Editing a minibinder against endoribonuclease YbeY

The starting design was an 84-residue minibinder that the predictions could not place reliably on its target, endoribonuclease YbeY from a Gammaproteobacteria bacterium. All structures and binding effects here were computed, and it would take experiments to confirm them.

Target sequence: MTMRLDLQQAVEAEDLPEEHDFQRWCEAALVAAGQETAVELTIRLCDNAEIQQLNRDFRGKDKPTNVLSFPFEALPIDPLQLLDAYAGDTAQLDLPLLGDIVMAPEVIAAEAQAQGKMLHDHFAHMSIHGVLHLLGYDHSKSTDAEAMERLEIDILHGLGIANPYNYIADSG

Starting binder: MRRRRDDDDDEDLRNQRLRIRTRSGDEFVIRLYYSSNSPRYAYLIIESSSDDDELEAAVEARLSRILNARGIDYPQAFVNVDDQ

Folding the sequences together gives this model.
Amino acid sequence: MTMRLDLQQAVEAEDLPEEHDFQRWCEAALVAAGQETAVELTIRLCDNAEIQQLNRDFRGKDKPTNVLSFPFEALPIDPLQLLDAYAGDTAQLDLPLLGDIVMAPEVIAAEAQAQGKMLHDHFAHMSIHGVLHLLGYDHSKSTDAEAMERLEIDILHGLGIANPYNYIADSG
Amino acid sequence: MRRRRDDDDDEDLRNQRLRIRTRSGDEFVIRLYYSSNSPRYAYLIIESSSDDDELEAAVEARLSRILNARGIDYPQAFVNVDDQ
Repeated sequence: MTMRLDLQQAVEAEDLPEEHDFQRWCEAALVAAGQETAVELTIRLCDNAEIQQLNRDFRGKDKPTNVLSFPFEALPIDPLQLLDAYAGDTAQLDLPLLGDIVMAPEVIAAEAQAQGKMLHDHFAHMSIHGVLHLLGYDHSKSTDAEAMERLEIDILHGLGIANPYNYIADSG
Repeated sequence: MRRRRDDDDDEDLRNQRLRIRTRSGDEFVIRLYYSSNSPRYAYLIIESSSDDDELEAAVEARLSRILNARGIDYPQAFVNVDDQ
């Protein structure tokens, strides 16, 4: 099964991964998580102001963040109201939708530099992390966080990317 | 060194998307981001294949009327420039 990726570049930034990179990373996460039916997802690359506004409005944190994930779930709005017979237009829900991953490349780049990570590798990690959130993995509980981190490590290892959580060791 | 604490509240974030094809053959993709805890507030993104600003404004005005009739506030709309 393949994934349909809608890559939206709403920001100008240097050294962004190519669409096929995002495709490969997201597919690896989907396969590892056991999702084999065809899905669509969007990655939106946006500036810090946009992601800060989203983070403020939806999470109460008035600062940029690296990634926000918005899993698909229909509101109790009838989208067919947009098909008002007056206009004759049609509307379709594009199912099955997994959701949207909104990323701020400037934050991701700053993190990669501060952590001594290759920028490409950090984008891969953030993309995989975003996909796992869309699939319902919960990072807010310690037990679930450890399971999610283990899966991220395994997926990244299969892509040739080092464990992103090895930046500080207690015994070092 | 911080990793992912900023995304620990994502459980409540949601997305609804639909595609609209007008009689002229233009396509609009409507995205609504919202919190499942506060479904009366949404962040609206409109993507258009059209280069017709008047058509885009008409679609936005219609969406505004529909959302307002449902009691959903949307403080901001983004319209992507054409991605052709």

The first variant put lysine in place of Arg21 and glutamine in place of Glu47 on the binder's strands, and phenylalanine in place of Leu63 in its second helix. With the binder unplaced, none of its original residues had identifiable partners. The edits were predicted to be harmless, but the placement stayed uncertain and they were not kept.

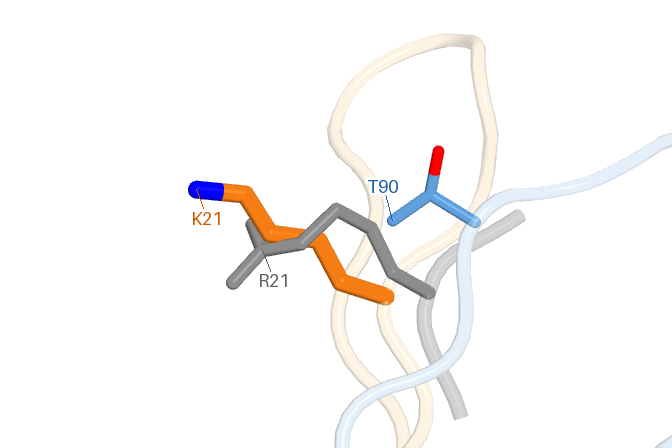
Lysine (orange, new) in place of Arg21 (gray, old), with target Thr90 (blue). These views use one predicted model apiece and draw its polar contacts as dashes; the description keeps to bonds found in a majority of the models.

Next came threonine in place of Asp7 in the first helix and glutamine in place of Tyr33 on the second strand. This variant ranked lower, with no dependable interface to explain why.

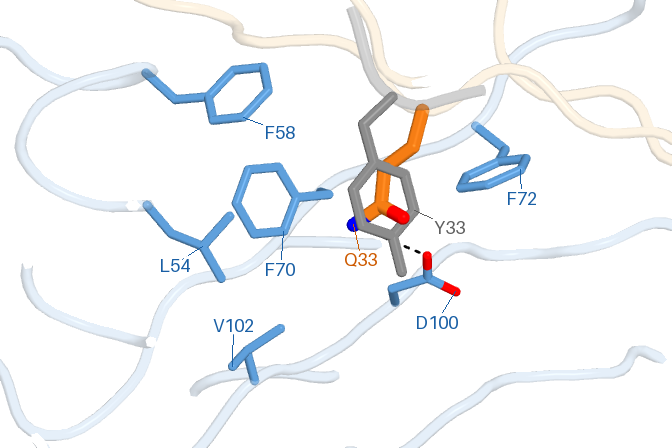
Glutamine in place of Tyr33, with target Leu54, Phe58, Phe70 and Asp100.

Another variant altered charged positions, with asparagine in place of Arg4 in the first helix, glutamate in place of Arg17 on the first strand and valine in place of Glu47 on the third. The set was predicted to be harmful, and the binder still had no settled position.

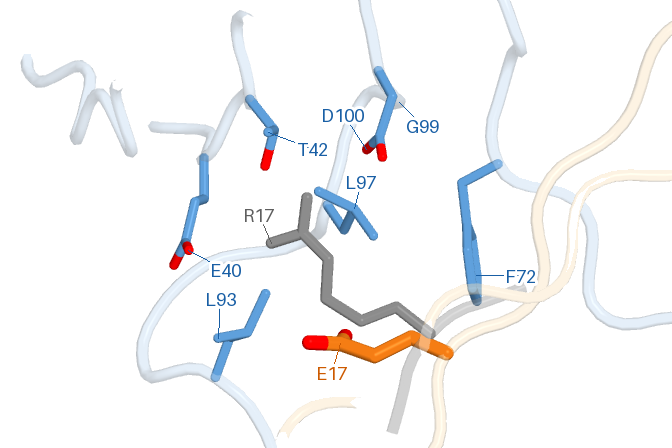
Glutamate in place of Arg17, with target Glu40, Thr42, Leu97 and Asp100.

Alanine in place of Arg4 was paired with lysine in place of Arg23, a loop residue. The ranking hardly moved, so neither was kept. Lys23 rested against target Ala87, while Ala4 found no consistent partner.

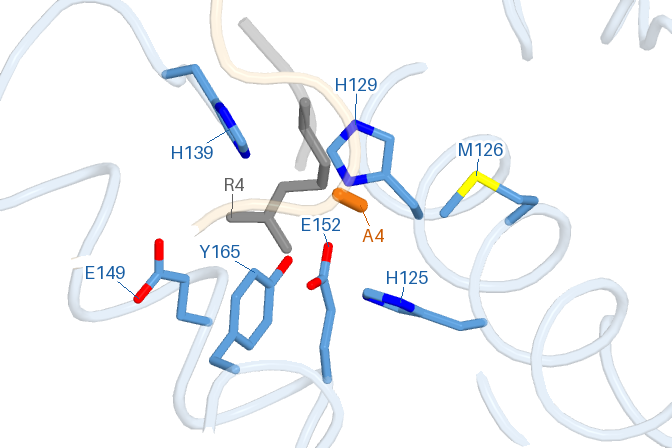
Alanine in place of Arg4, with target His125, Met126 and His129.

Threonine in place of Arg31 on the second strand came with lysine in place of Ile66 in the second helix. The pair was predicted to be harmless and was left behind. Thr31 grazed target Asp100, and Lys66 lay against target Gln81 and Leu82, hydrogen bonding to the Gln81 backbone.

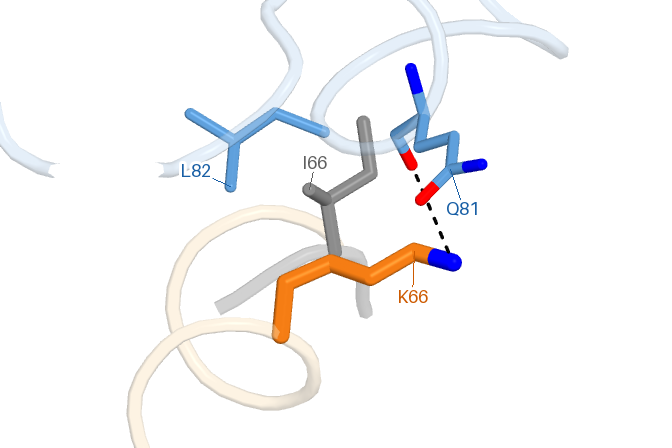
Lysine in place of Ile66, with target Gln81 and Leu82.

The following variant had phenylalanine in place of Asp9 in the first helix, glutamine in place of Tyr43 on the third strand and glutamine in place of Ile72 in a loop. It ranked lower, and its placement was too uncertain to suggest a cause.

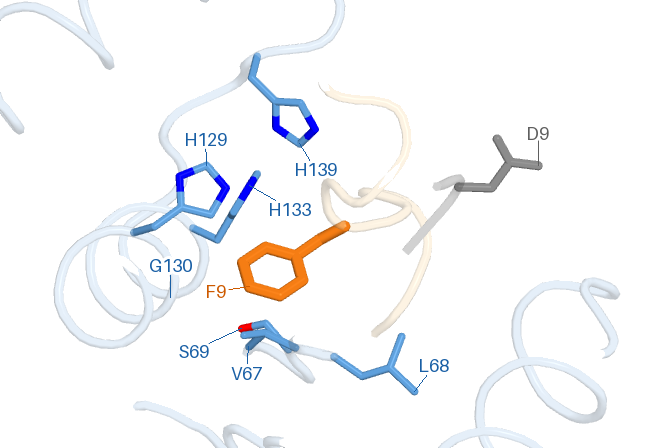
Phenylalanine in place of Asp9, with the old binder overlaid on the new pose and target Val67, His129 and His133 shown.

Glycine in place of Glu11 in the first helix was tried with methionine in place of Leu18 on the first strand. The result ranked level with the start, which remained the working design. Gly11 brushed target Arg59, and Met18 leaned on target Pro79 and Leu82.

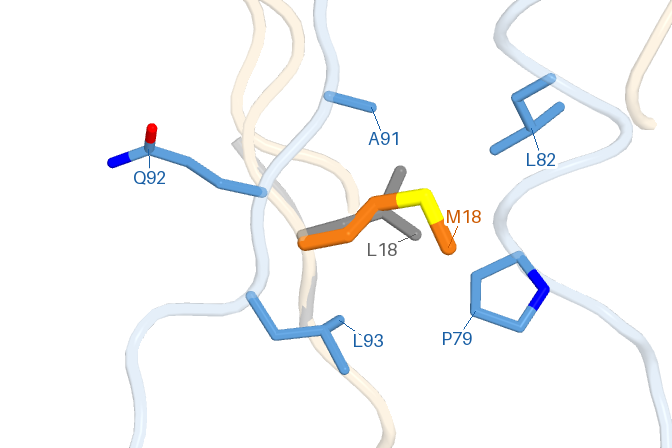
Methionine in place of Leu18, with target Pro79, Leu82 and Leu93.

The first strand then received leucine in place of Asn15, phenylalanine in place of Leu18 and leucine in place of Thr22. This variant ranked far higher and became the working design. Leu15 nestled against target Phe70, Gly99 and Asp100, and its backbone hydrogen bonded to those of target Pro71 and Glu73. Phe18 met target Ile77 and Leu82, while Leu22 had no regular partner. Burying nonpolar side chains plausibly held the strand where its backbone could pair with the target, although no edit was tested alone.

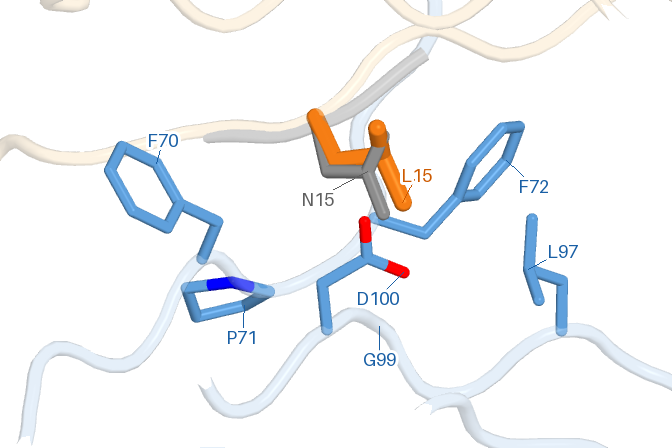
Leucine in place of Asn15, with target Phe70, Pro71, Gly99 and Asp100.

Methionine in place of Arg31 and phenylalanine in place of Tyr43 followed. Arg31 had formed salt bridges with target Asp6 and Asp100 and a hydrogen bond to Thr42, and Tyr43 had lain against target Gln53, Leu54 and Phe58. The edits were predicted to be harmful. Phe43 kept that packing, but Met31 only skimmed target Gln8 and Asp100. Losing a positive charge between acidic residues was the likeliest cost, though contacts also shifted elsewhere.

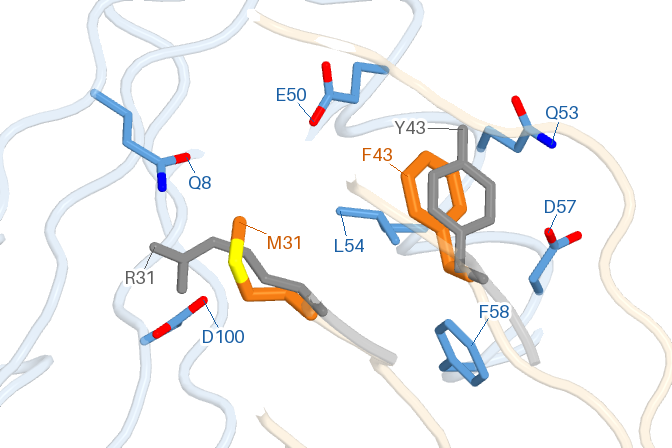
Phenylalanine in place of Tyr43 and methionine in place of Arg31, with target Gln8, Gln53, Leu54, Phe58 and Asp100.

On the first strand, valine in place of Leu13 came with proline in place of Leu15 and lysine in place of Arg19. Leu13 had touched target Phe58 and Phe70, Leu15 had paired with the target backbone at Pro71 and Glu73, and Arg19 with target Ala91. The variant ranked far lower and lost its defined position. Proline was the natural suspect, since it lacks the amide hydrogen used in strand pairing, but the other edits may have contributed.

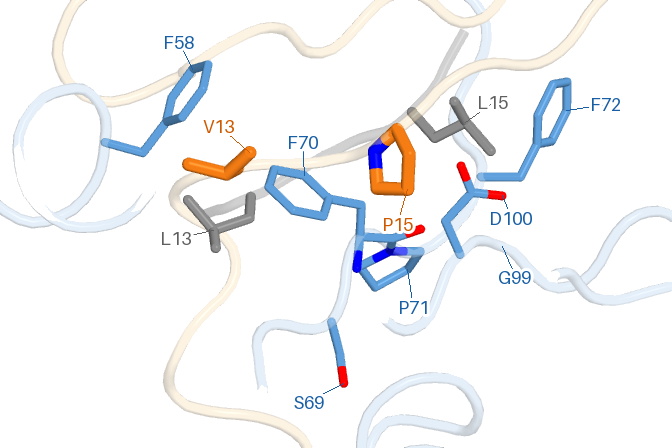
Proline in place of Leu15 and valine in place of Leu13, overlaid on the earlier design's pose, with target Phe58, Phe70 and Pro71.

The second helix took valine in place of Leu63 and alanine in place of Arg70. Leu63 had contacted target Leu82, while Arg70 had rested on target Ile77 and hydrogen bonded to the Pro76 backbone. The pair was predicted to be helpful and was carried forward. Val63 and Ala70 only just reached target Leu82 and Ile77, respectively, so the contacts did not explain the gain.

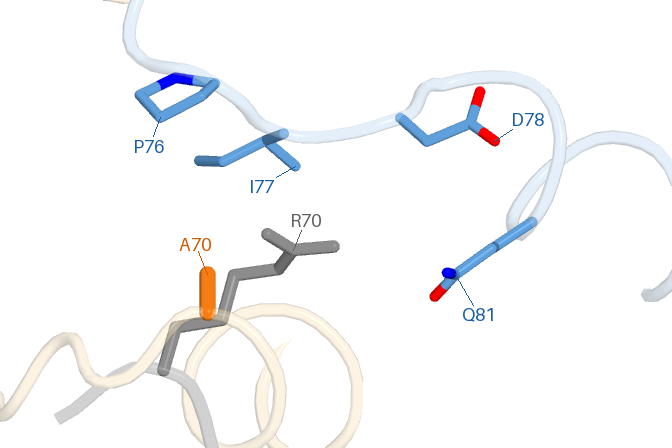
Alanine in place of Arg70, with target Pro76, Ile77, Asp78 and Gln81.

Then came threonine in place of Arg21, valine in place of Ala42 and threonine in place of Val63. Arg21 had grazed target Asp89, Thr90 and Gln92, Ala42 sat in a loop without a steady partner, and Val63 had brushed target Leu82. This variant ranked higher and became the working design. Thr21 made a backbone hydrogen bond with target Thr90, Val42 lightly touched target Leu75, and Thr63 hydrogen bonded to target Tyr86. Binder Ile20, Val59 and Arg62 also gained contacts with that tyrosine. Added strand pairing and a closer fit around Tyr86 may both have mattered.

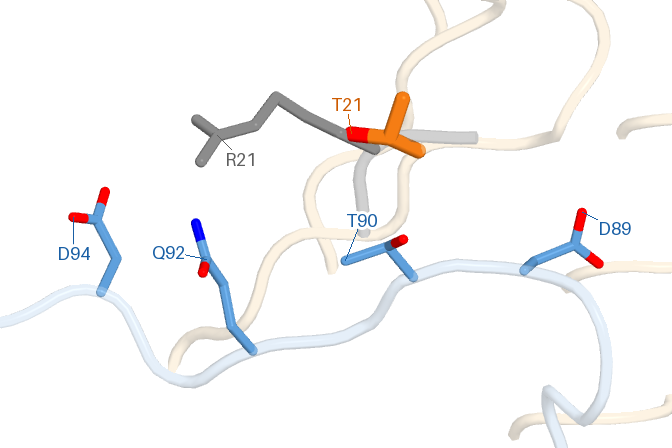
Threonine in place of Arg21, with target Asp89, Thr90, Gln92 and Asp94.

Phenylalanine in place of Arg5 in the first helix was combined with methionine in place of Leu44 on the third strand and leucine in place of Ile66. Only Ile66 had held steady contacts, with target Leu82, Ala85 and Tyr86. The combination was predicted to be harmful. Phe5 reached target Val67, His125, Met126 and His129, Met44 stayed clear, and Leu66 gained target Ile77 and Gln81 but left Tyr86. That loss may have outweighed the new packing.

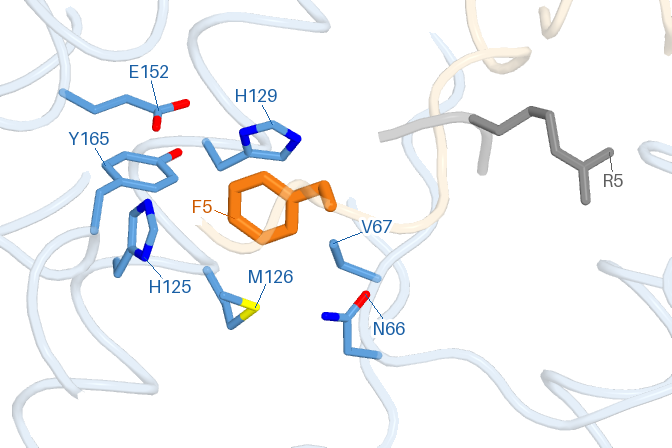
Phenylalanine in place of Arg5, with the old binder overlaid on the new pose and target Val67, His125, Met126 and His129 shown.

Another variant carried tyrosine in place of Arg2, leucine in place of Arg5 and asparagine in place of Tyr33. Neither arginine had a consistent partner, while Tyr33 had sat among target Leu54, Phe58, Phe70 and Val102, hydrogen bonding to Asp100. It ranked far lower. Tyr2 made glancing contacts and Leu5 met target His125, Met126 and His129, but Asn33 retained only target Phe58 and Phe70. Asparagine was probably too small and polar to fill the space the ring had occupied.

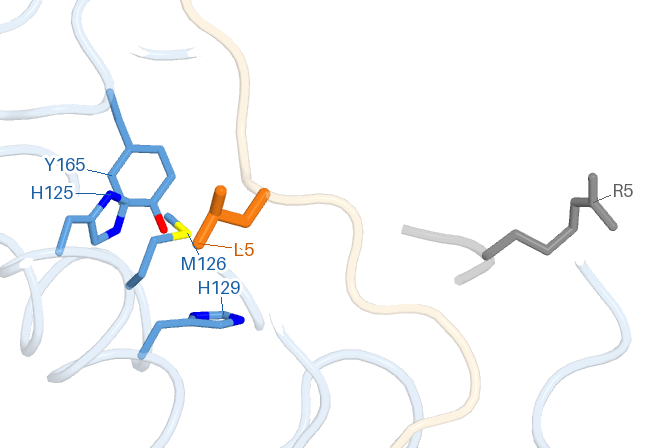
Leucine in place of Arg5, with the old binder overlaid on the new pose and target His125, Met126, His129 and Tyr165 shown.

Alanine in place of Arg3 was tried with isoleucine in place of Leu13 and leucine in place of Tyr34. Arg3 had lacked a stable contact, Leu13 had pressed against target Phe58 and Phe70, and Tyr34, on the second strand, had touched target Leu75 and hydrogen bonded to the Glu73 backbone. These edits were predicted to be very harmful, and the binder could no longer be placed reliably. Altered branching at position 13, the missing hydroxyl at 34, or both could have been responsible.

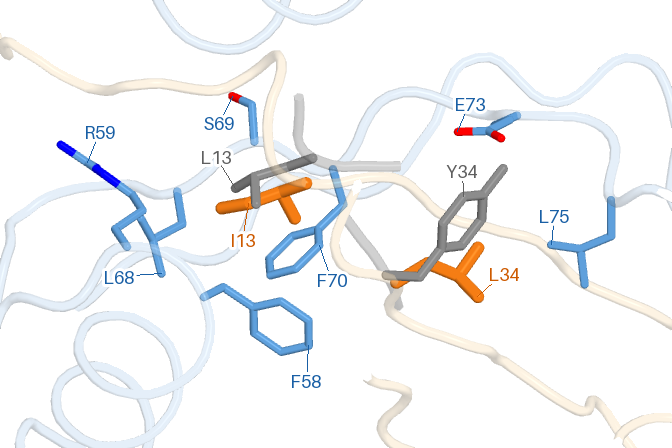
Isoleucine in place of Leu13 and leucine in place of Tyr34, with target Phe58, Phe70, Glu73 and Leu75.

The best design overall carried Leu15, Phe18, Thr21, Leu22, Val42, Thr63 and Ala70. It ranked far higher than the start and had a confidently predicted interface.

Final binder: MRRRRDDDDDEDLRLQRFRITLRSGDEFVIRLYYSSNSPRYVYLIIESSSDDDELEAAVEARTSRILNAAGIDYPQAFVNVDDQ

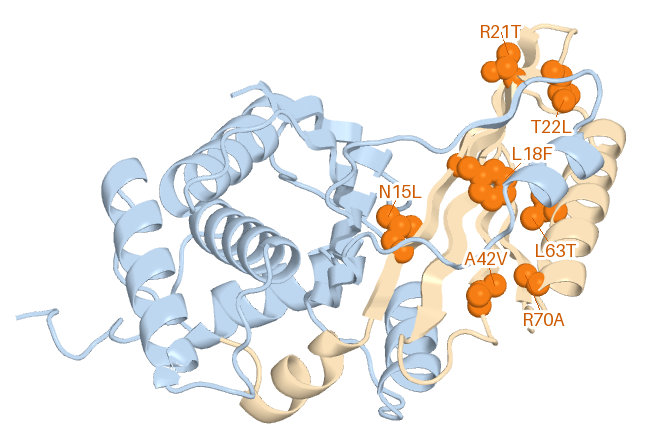
The final complex, with the target pale blue, the binder pale orange and side chains that differ from the start as orange spheres.

For this target, the predictions favored a first strand that paired with the target backbone through binder positions 15, 19 and 21. They favored leucines at 13 and 15 beside target Phe70, phenylalanine at 18 against target Leu82, and tyrosines at 33 and 34 for both packing and hydrogen bonding. Binder Arg31 suited target Asp6 and Asp100, as binder Arg17 and Arg19 suited target Glu40 and Asp94. In the second helix, the small polar Thr63 and nonpolar Ile66 fitted around target Tyr86.

Because edits always came in groups, these individual preferences remained inferences. With that caution, the predictions argued against proline in the pairing strand, removing the charge at 31, shrinking Tyr33 or Tyr34, and giving up central contacts for new nonpolar ones near the binder's amino terminus.